# Mutating an antibody Fv against an archaeal OB domain-containing protein

Target, an OB domain-containing protein from Archaea: MANKRARRRGILKSSVQRLQVKDLKPNRPINRLDLIVLRVYPRRLIYSETYTGPVAAACGRDETGLVGIILWNEQIDLIRIGDIIRFESGWCQMRDGELVVSTGLHGKLRIIDR

Starting Fv, numbered sequentially along each chain: VH: QVQLQESGAEVMKPGASVKISCKATGYVDSDSYMEWMKQRPGGGLEYIGEILLGDGSTYYNEKFKGKATFTADTSSNTAYMQLSSLTSEDSAVYYCARGFLALAYWGQGTTLTVSS VL: DIELTQSPATLSVTPGDSVSLSCRASQSVHESLHWYQQKSHEPPRLLIKYAEFLASGIPSRFSGSGSGTDFTLSINSVETEDFGMYFCGQNYTDAITFGGGTKLEIK

Structure prediction before any mutation:
Amino acid sequence: MANKRARRRGILKSSVQRLQVKDLKPNRPINRLDLIVLRVYPRRLIYSETYTGPVAAACGRDETGLVGIILWNEQIDLIRIGDIIRFESGWCQMRDGELVVSTGLHGKLRIIDR
Amino acid sequence: QVQLQESGAEVMKPGASVKISCKATGYVDSDSYMEWMKQRPGGGLEYIGEILLGDGSTYYNEKFKGKATFTADTSSNTAYMQLSSLTSEDSAVYYCARGFLALAYWGQGTTLTVSS
Amino acid sequence: DIELTQSPATLSVTPGDSVSLSCRASQSVHESLHWYQQKSHEPPRLLIKYAEFLASGIPSRFSGSGSGTDFTLSINSVETEDFGMYFCGQNYTDAITFGGGTKLEIK
Repeated sequence: MANKRARRRGILKSSVQRLQVKDLKPNRPINRLDLIVLRVYPRRLIYSETYTGPVAAACGRDETGLVGIILWNEQIDLIRIGDIIRFESGWCQMRDGELVVSTGLHGKLRIIDR
Repeated sequence: QVQLQESGAEVMKPGASVKISCKATGYVDSDSYMEWMKQRPGGGLEYIGEILLGDGSTYYNEKFKGKATFTADTSSNTAYMQLSSLTSEDSAVYYCARGFLALAYWGQGTTLTVSS
Repeated sequence: DIELTQSPATLSVTPGDSVSLSCRASQSVHESLHWYQQKSHEPPRLLIKYAEFLASGIPSRFSGSGSGTDFTLSINSVETEDFGMYFCGQNYTDAITFGGGTKLEIK
């Protein structure tokens, strides 16, 4: 079995990045981001070429900053104010001068603490 | 950056109606709310309500139901607020504002004076 | 509706002083409390969002703290351009409300 220290250095050089809000950049993927949910805004229906269904905006934070959240479909009913949620393979974009994160096309969203 | 431009000052008689406009320019997301506020001279801000520019969905503060009516023109990114049955109590500066998380962008304000 | 009570109503200071302004909510708004500055004949300007986060372009002499019902805006070393009105506002509920304001004026 490989030395734990040597494996950690190799992994850090080639791999997986845990982000904080301060590290977010628009038009970039999000490997992993954990947020506390501060507010969930009322949902609405949208009809587009790639998605038809309910969408809601939300606000989250970590120790480093505040960020917008877009919730799709069943995610809206899953999330409550005060939840700690995790994005994996998500997406970051800019809306109205705020950074906003979502699961994008391929990401996952989970509640990791309630 | 978003910029909000409101229509000019209005002087109206009691009983009349007025329509105030707020045009958004710059980076504009059609899936955003436009918020409306009232401020009397020397007073604080009162929330009137909001309209979603993309589909025209509205929310009105209960205090302003029947007084204010919101509409929007999505093609021009312009929101409108109509105030009906004007009284002297409607004399104020009216602001439009927007922002994803908090009210980061504000119009310059529209002064309404209602006098006989 | 959630009532926001600001104190003091007026705060007279000399440039260079450090000050704190208070906002108290009638019930918990968690962290959904924002601070705005308004100078004479101008629209409000967002200073602090969600209790403690500086809005874009706001100098670091401004800071915010608090959660639940009690919130504070602090200005470290007041500058001449800081004089004016300061409002808190909450959007925890759909019925957005604002405080009555604190006037920061030159002594």

All structures here are computer models, and all binding effects are predicted from them rather than measured.

## Trial 1: light N91H

In simulations, the light N91H variant binds far less favorably than its parent, the starting design. Light Asn91, in CDR-L3, makes a backbone hydrogen bond to target Arg39 and another hydrogen bond to target Tyr41. The variant cannot be placed reliably, so any difficulty fitting the bulkier histidine into these surroundings is conjecture. The parent stays.

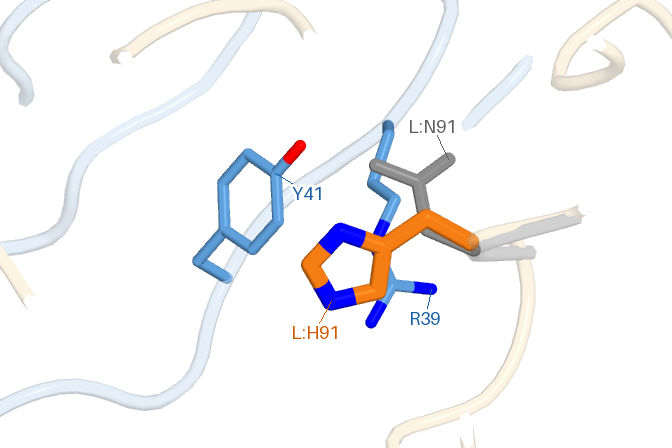
Light N91H beside target Arg39 and Tyr41, with the old side chain gray, the new one orange and target residues blue. The close-ups each come from a single predicted structure, whose polar contacts are dashed; the discussion ignores those that don't recur across predictions.

## Trial 2: heavy Y105L, light F53L

Heavy Y105L and light F53L are evaluated together, and the prediction is strongly unfavorable. Heavy Tyr105, in CDR-H3, rests against target Asp96, while light Phe53, in CDR-L2, covers target Arg61, Gly65 and Leu66. The variant has no dependable binding mode. Leucine may be a poor substitute for a flat ring at either site, and both mutations are dropped.

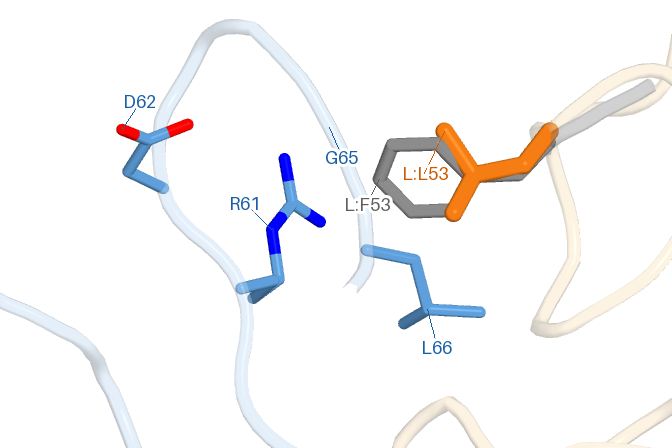
Light F53L, overlaid on the parent's pose, near target Arg61, Asp62, Gly65 and Leu66.

## Trial 3: heavy D55N

Next comes heavy D55N, which leaves predicted binding about the same. Heavy Asp55, in CDR-H2, has no lasting contact with the target, and the similarly sized, uncharged asparagine only brushes target Leu45. Little seems to depend on this charge. The parent is unchanged.

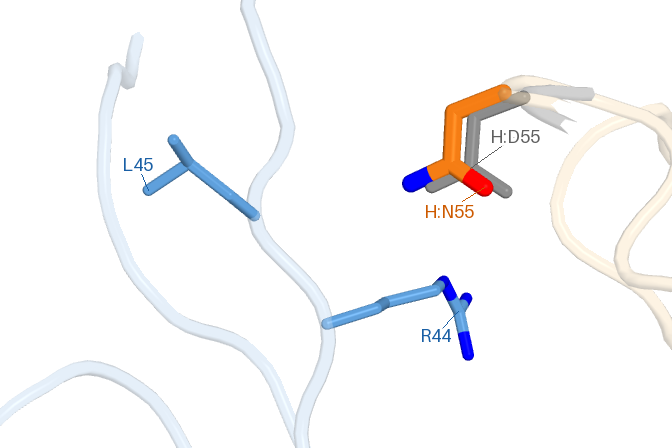
Heavy D55N near target Arg44 and Leu45.

## Trial 4: heavy D55N, light S32V, F53Y, N91H

For the variant combining heavy D55N with light S32V, F53Y and N91H, the modelled interface binds better. In CDR-L1, light Ser32 only grazes target Leu38 and Arg39, whereas valine offers a nonpolar surface that settles against Arg39. Light His91 keeps the backbone bond to Arg39 and trades the hydrogen bond with target Tyr41 for packing. Light Tyr53 still covers target Gly65 and Leu66, and heavy Asn55 again skims target Leu45.

Target Arg61 loses its contact with light position 53 and its salt bridge to light Glu52. Meanwhile, heavy Asp31 reaches target Ile46 and heavy Phe100 reaches target Ile70.

No single mutation can take the credit. Since N91H fares badly alone, histidine apparently depends on its companions, perhaps Val32, which shares Arg39 with it. All four pass into the new parent.

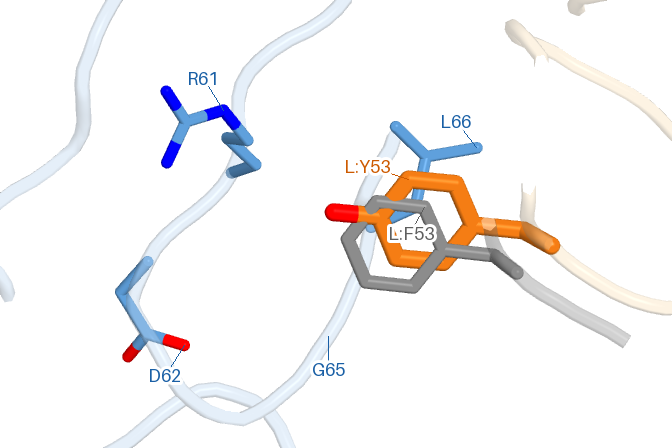
Light F53Y near target Arg61, Asp62, Gly65 and Leu66.

## Trial 5: light V32A, H91D

With light V32A and H91D, the predicted hold on the target loosens. Light Asp91 retains the backbone bond to target Arg39 and the packing against target Tyr41, and adds a hydrogen bond to Tyr41. The smaller light Ala32, however, loses contact with Arg39. That lost packing, or the cost of partly burying a charge, may outweigh the added bond. Neither mutation is kept.

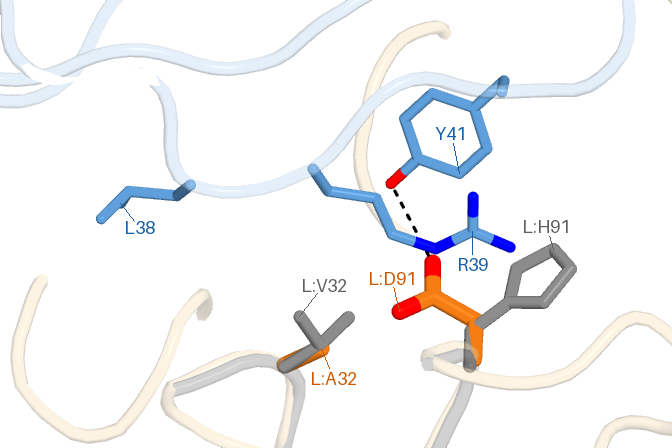
Light H91D and V32A near target Leu38, Arg39 and Tyr41.

## Trial 6: heavy S32Q, R98S, light Y50F, T93I

Following heavy S32Q and R98S and light Y50F and T93I, the Fv is expected to bind far more weakly. In the parent, target Asp96 takes a hydrogen bond from heavy Ser32 and a salt bridge from heavy Arg98. Light Tyr50 hydrogen-bonds to target Tyr41 and lies against target Leu38, Arg39, Cys59 and Leu66, while light Thr93 hardly reaches Arg39.

The variant's placement is uncertain, but removing both the arginine's charge and the tyrosine's hydroxyl is plausibly costly. The parent stands.

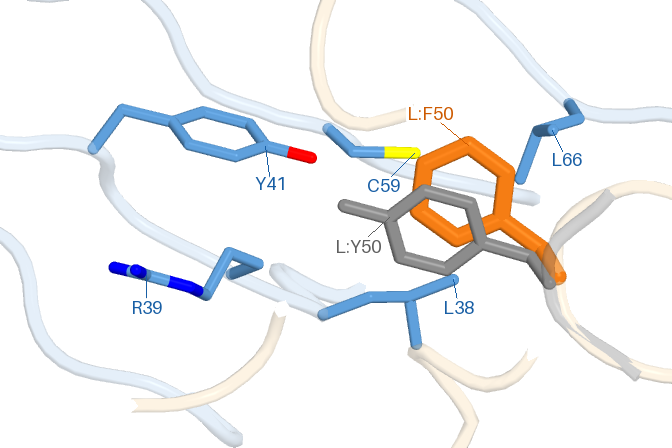
Light Y50F, overlaid on the parent's pose, near target Leu38, Arg39, Tyr41, Cys59 and Leu66.

## Trial 7: light E31W, Y53M

Simulated with light E31W and Y53M, the Fv binds much less favorably than the parent. Light Glu31, in CDR-L1, has only glancing contact with target Leu38 and Arg61, and light Tyr53 covers target Gly65 and Leu66. No trustworthy complex emerges. Tryptophan may be too large, or flexible methionine may replace the ring poorly; both are discarded.

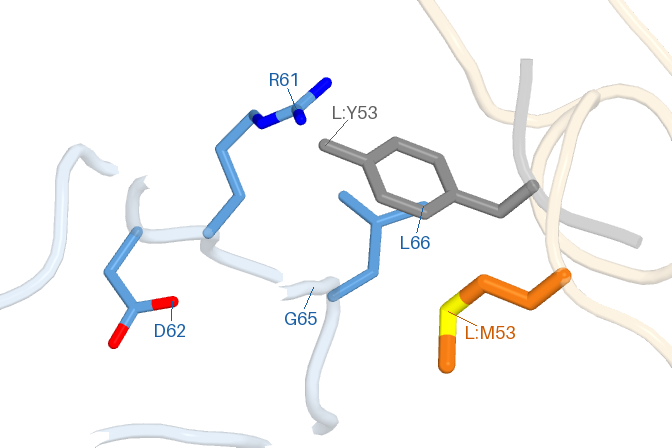
Light Y53M near target Arg61, Asp62, Gly65 and Leu66.

## Trial 8: light E31L, Y92W

Light E31L and Y92W are assessed as a pair, and the computed verdict is favorable. Light Leu31 turns glutamate's marginal contact into nonpolar packing against target Leu38. Light Trp92, in CDR-L3, preserves tyrosine's backbone bond to target Arg39 and its contact with target Ile81, and the broader ring also leans on Arg39. Heavy Asn55 picks up target Tyr47.

Fuller coverage of this patch probably explains the gain, though the individual contributions are unknown. The pair joins the parent.

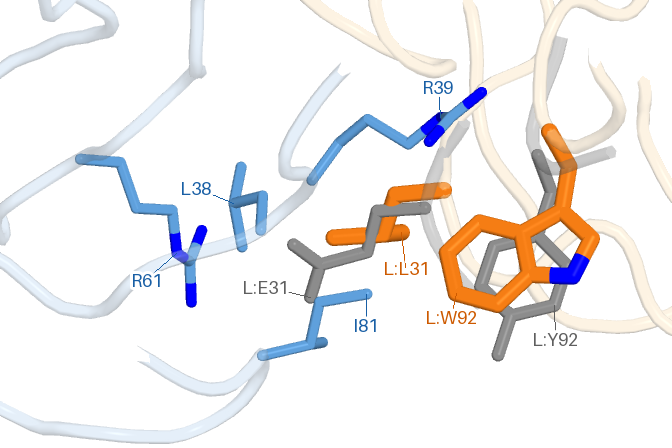
Light Y92W and E31L near target Leu38, Arg39, Arg61 and Ile81.

## Trial 9: heavy Y27V

Heavy Y27V, in CDR-H1, is predicted to help binding. Heavy Tyr27 only skims target Met94 and Asp96, and valine makes no persistent contact, so the contacts do not explain the gain. The mutation is carried forward.

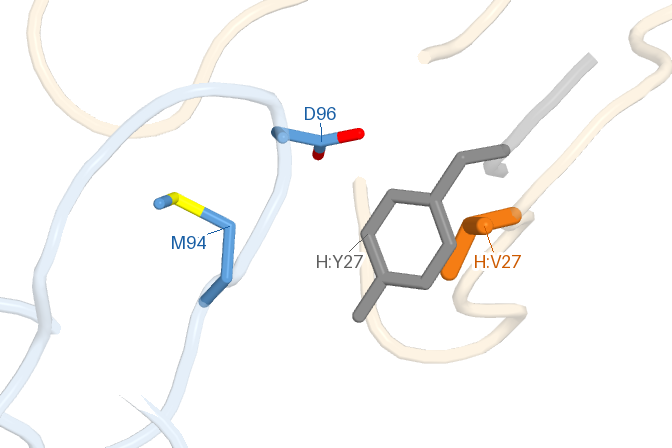
Heavy Y27V near target Met94 and Asp96.

## Trial 10: light Y53R

For the light Y53R variant, the computed interface binds far worse. Tyrosine's contact with target Gly65 and Leu66 gives way to an unresolved binding mode. A flexible, charged chain is probably a poor cover for this patch, especially near the positive target Arg61. The parent keeps Tyr53.

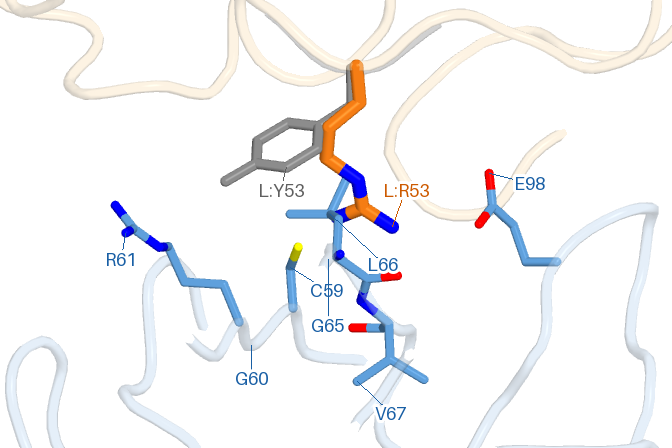
Light Y53R, overlaid on the parent's pose, near target Cys59, Gly60, Arg61, Gly65, Leu66, Val67 and Glu98.

## Trial 11: heavy L52D, Y105H, light Y50M, T93W

With heavy L52D and Y105H and light Y50M and T93W, the modelled grip loosens sharply. In the parent, heavy Leu52, in CDR-H2, lies against target Arg44, and heavy Tyr105 against target Asp96 and Gly97. Light Thr93 is peripheral, but methionine at light 50 removes both the ring spanning target Leu38, Arg39, Cys59 and Leu66 and the hydroxyl that bonds to target Tyr41. The variant cannot be positioned with confidence, the cause is not isolated, and all four are dropped.

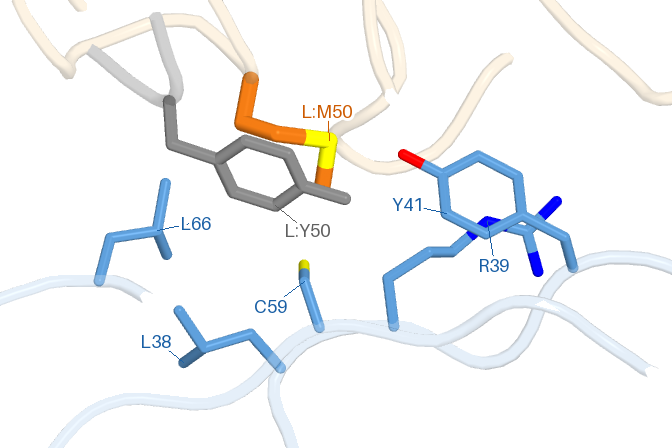
Light Y50M near target Leu38, Arg39, Tyr41, Cys59 and Leu66.

## Trial 12: heavy L52Q

Following heavy L52Q, the Fv is predicted to bind more weakly. Both side chains lie against target Arg44, so the contacts alone do not explain the loss. Leucine may better suit the hydrocarbon stretch of arginine than a polar amide does. The parent retains it.

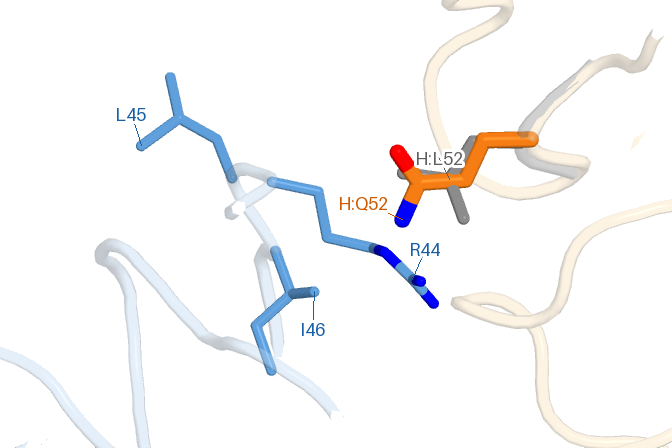
Heavy L52Q near target Arg44, Leu45 and Ile46.

## Trial 13: light Y53I

In simulations, light Y53I binds far less favorably than the parent. Tyrosine covers target Gly65 and Leu66, whereas the isoleucine variant finds no convincing orientation. Hydrophobicity alone seems insufficient: glycine leaves backbone exposed, which a flat ring may cover better than a branched chain. Light Tyr53 stays.

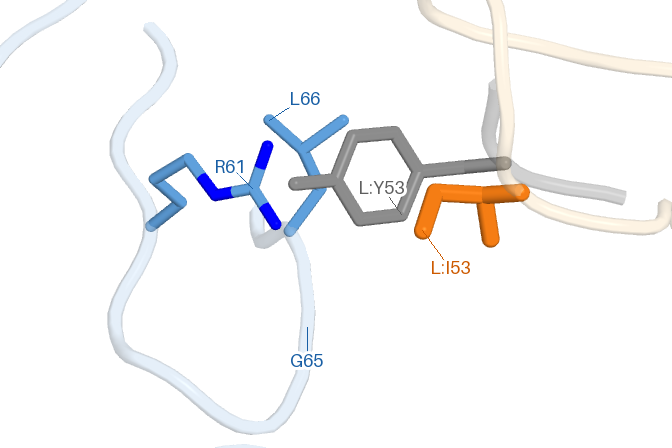
Light Y53I near target Arg61, Gly65 and Leu66.

## Trial 14: heavy D31S, F100I, L101F, light W92T

Heavy D31S, F100I and L101F are evaluated with light W92T, and the prediction is very unfavorable. At the tip of CDR-H3, heavy Phe100 contacts target Ala57, Gly68, Ile69, Ile70, Arg95, Glu98 and Val100. Heavy Leu101 fits against target Cys59, Leu66, Gly68 and Glu98, with a backbone bond to target Tyr41. Heavy Asp31 engages target Arg44 and Ile46, and light Trp92 covers target Arg39 and Ile81.

The variant's complex is too uncertain to read. Reshaping the central pair while shrinking two outer residues probably spoils the fit, and the parent stands.

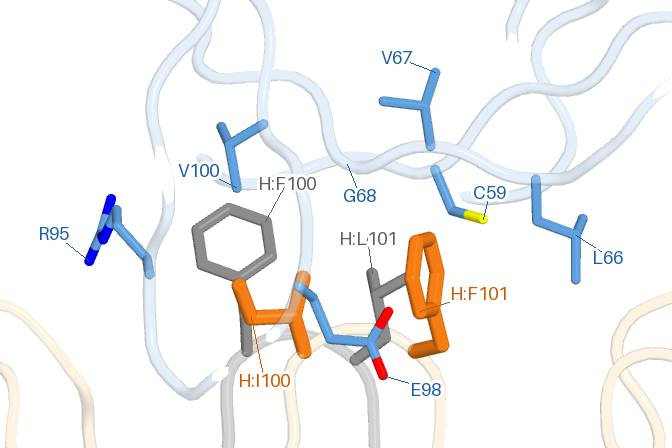
Heavy L101F and F100I near target Cys59, Leu66, Val67, Gly68, Arg95, Glu98 and Val100.

## Trial 15: heavy S32G, light Y50L

The combination of heavy S32G and light Y50L is expected to hurt binding badly. Heavy Gly32 has no hydroxyl, and the bond to target Asp96 disappears. Light Leu50 keeps target Cys59 and Leu66 but loses Leu38, Arg39 and the hydrogen bond to Tyr41.

Light Val32 gains contact with target Tyr41, but light Leu31 leaves target Leu38, heavy Asp31 leaves target Ile46 and heavy Leu101 leaves target Gly68. These scattered losses suggest that one or both original residues steady the wider interface. Neither mutation is kept.

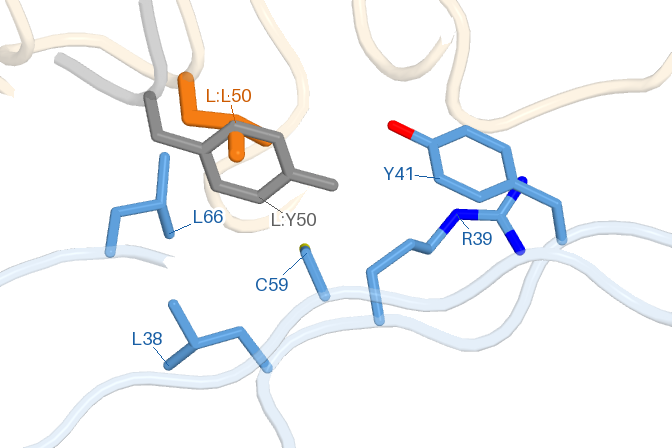
Light Y50L near target Leu38, Arg39, Tyr41, Cys59 and Leu66.

## The final design

The best design comes from trial 9 and carries heavy Y27V and D55N with light E31L, S32V, F53Y, N91H and Y92W. It is predicted to bind far better than the start, through a confidently modelled interface.

Final sequence: VH: QVQLQESGAEVMKPGASVKISCKATGVVDSDSYMEWMKQRPGGGLEYIGEILLGNGSTYYNEKFKGKATFTADTSSNTAYMQLSSLTSEDSAVYYCARGFLALAYWGQGTTLTVSS VL: DIELTQSPATLSVTPGDSVSLSCRASQSVHLVLHWYQQKSHEPPRLLIKYAEYLASGIPSRFSGSGSGTDFTLSINSVETEDFGMYFCGQHWTDAITFGGGTKLEIK

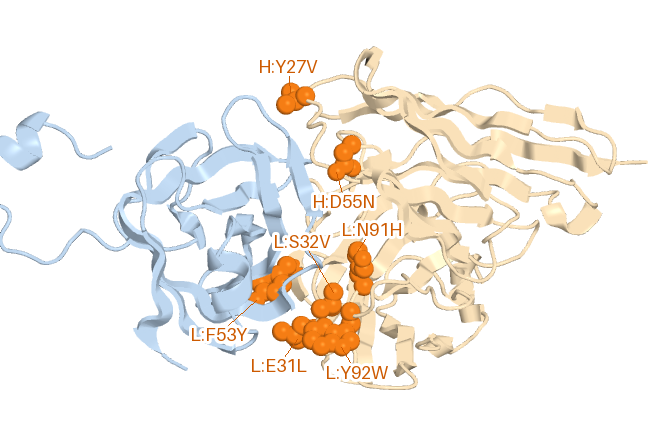
The final complex, with the target pale blue, the binder pale orange and side chains that differ from the start as orange spheres.

## What this target wants

The predictions favor a hydrophobic center, with heavy Phe100 and Leu101 fitted against the target strands around Cys59, Gly68 and Val100. Beside them, light Tyr50 supplies a ring and a hydroxyl for target Tyr41, and light 53 appears to need an aromatic ring over target Gly65 and Leu66.

Around target Leu38, Arg39, Tyr41 and Ile81, the models prefer fuller packing from light Leu31, Val32, His91 and Trp92, with His91 favored only in combination. Nonpolar heavy Leu52 suits target Arg44, and a small valine does better than tyrosine at peripheral heavy 27.

Polar partners complete the modelled interface. Heavy Ser32 and Arg98 hold target Asp96, with heavy Tyr105 alongside; heavy Asp29 pairs with target Arg95; and light Lys49 pairs with target Glu98. Heavy Asp31 bonds to target Arg44, and heavy Asn55 to the backbone of target Leu45.

The predictions argue most directly against arginine or isoleucine at light 53 and glutamine at heavy 52. On evidence from combined mutations only, they also discourage replacing light Tyr50, reshaping heavy Phe100 and Leu101, or removing the partners of target Asp96.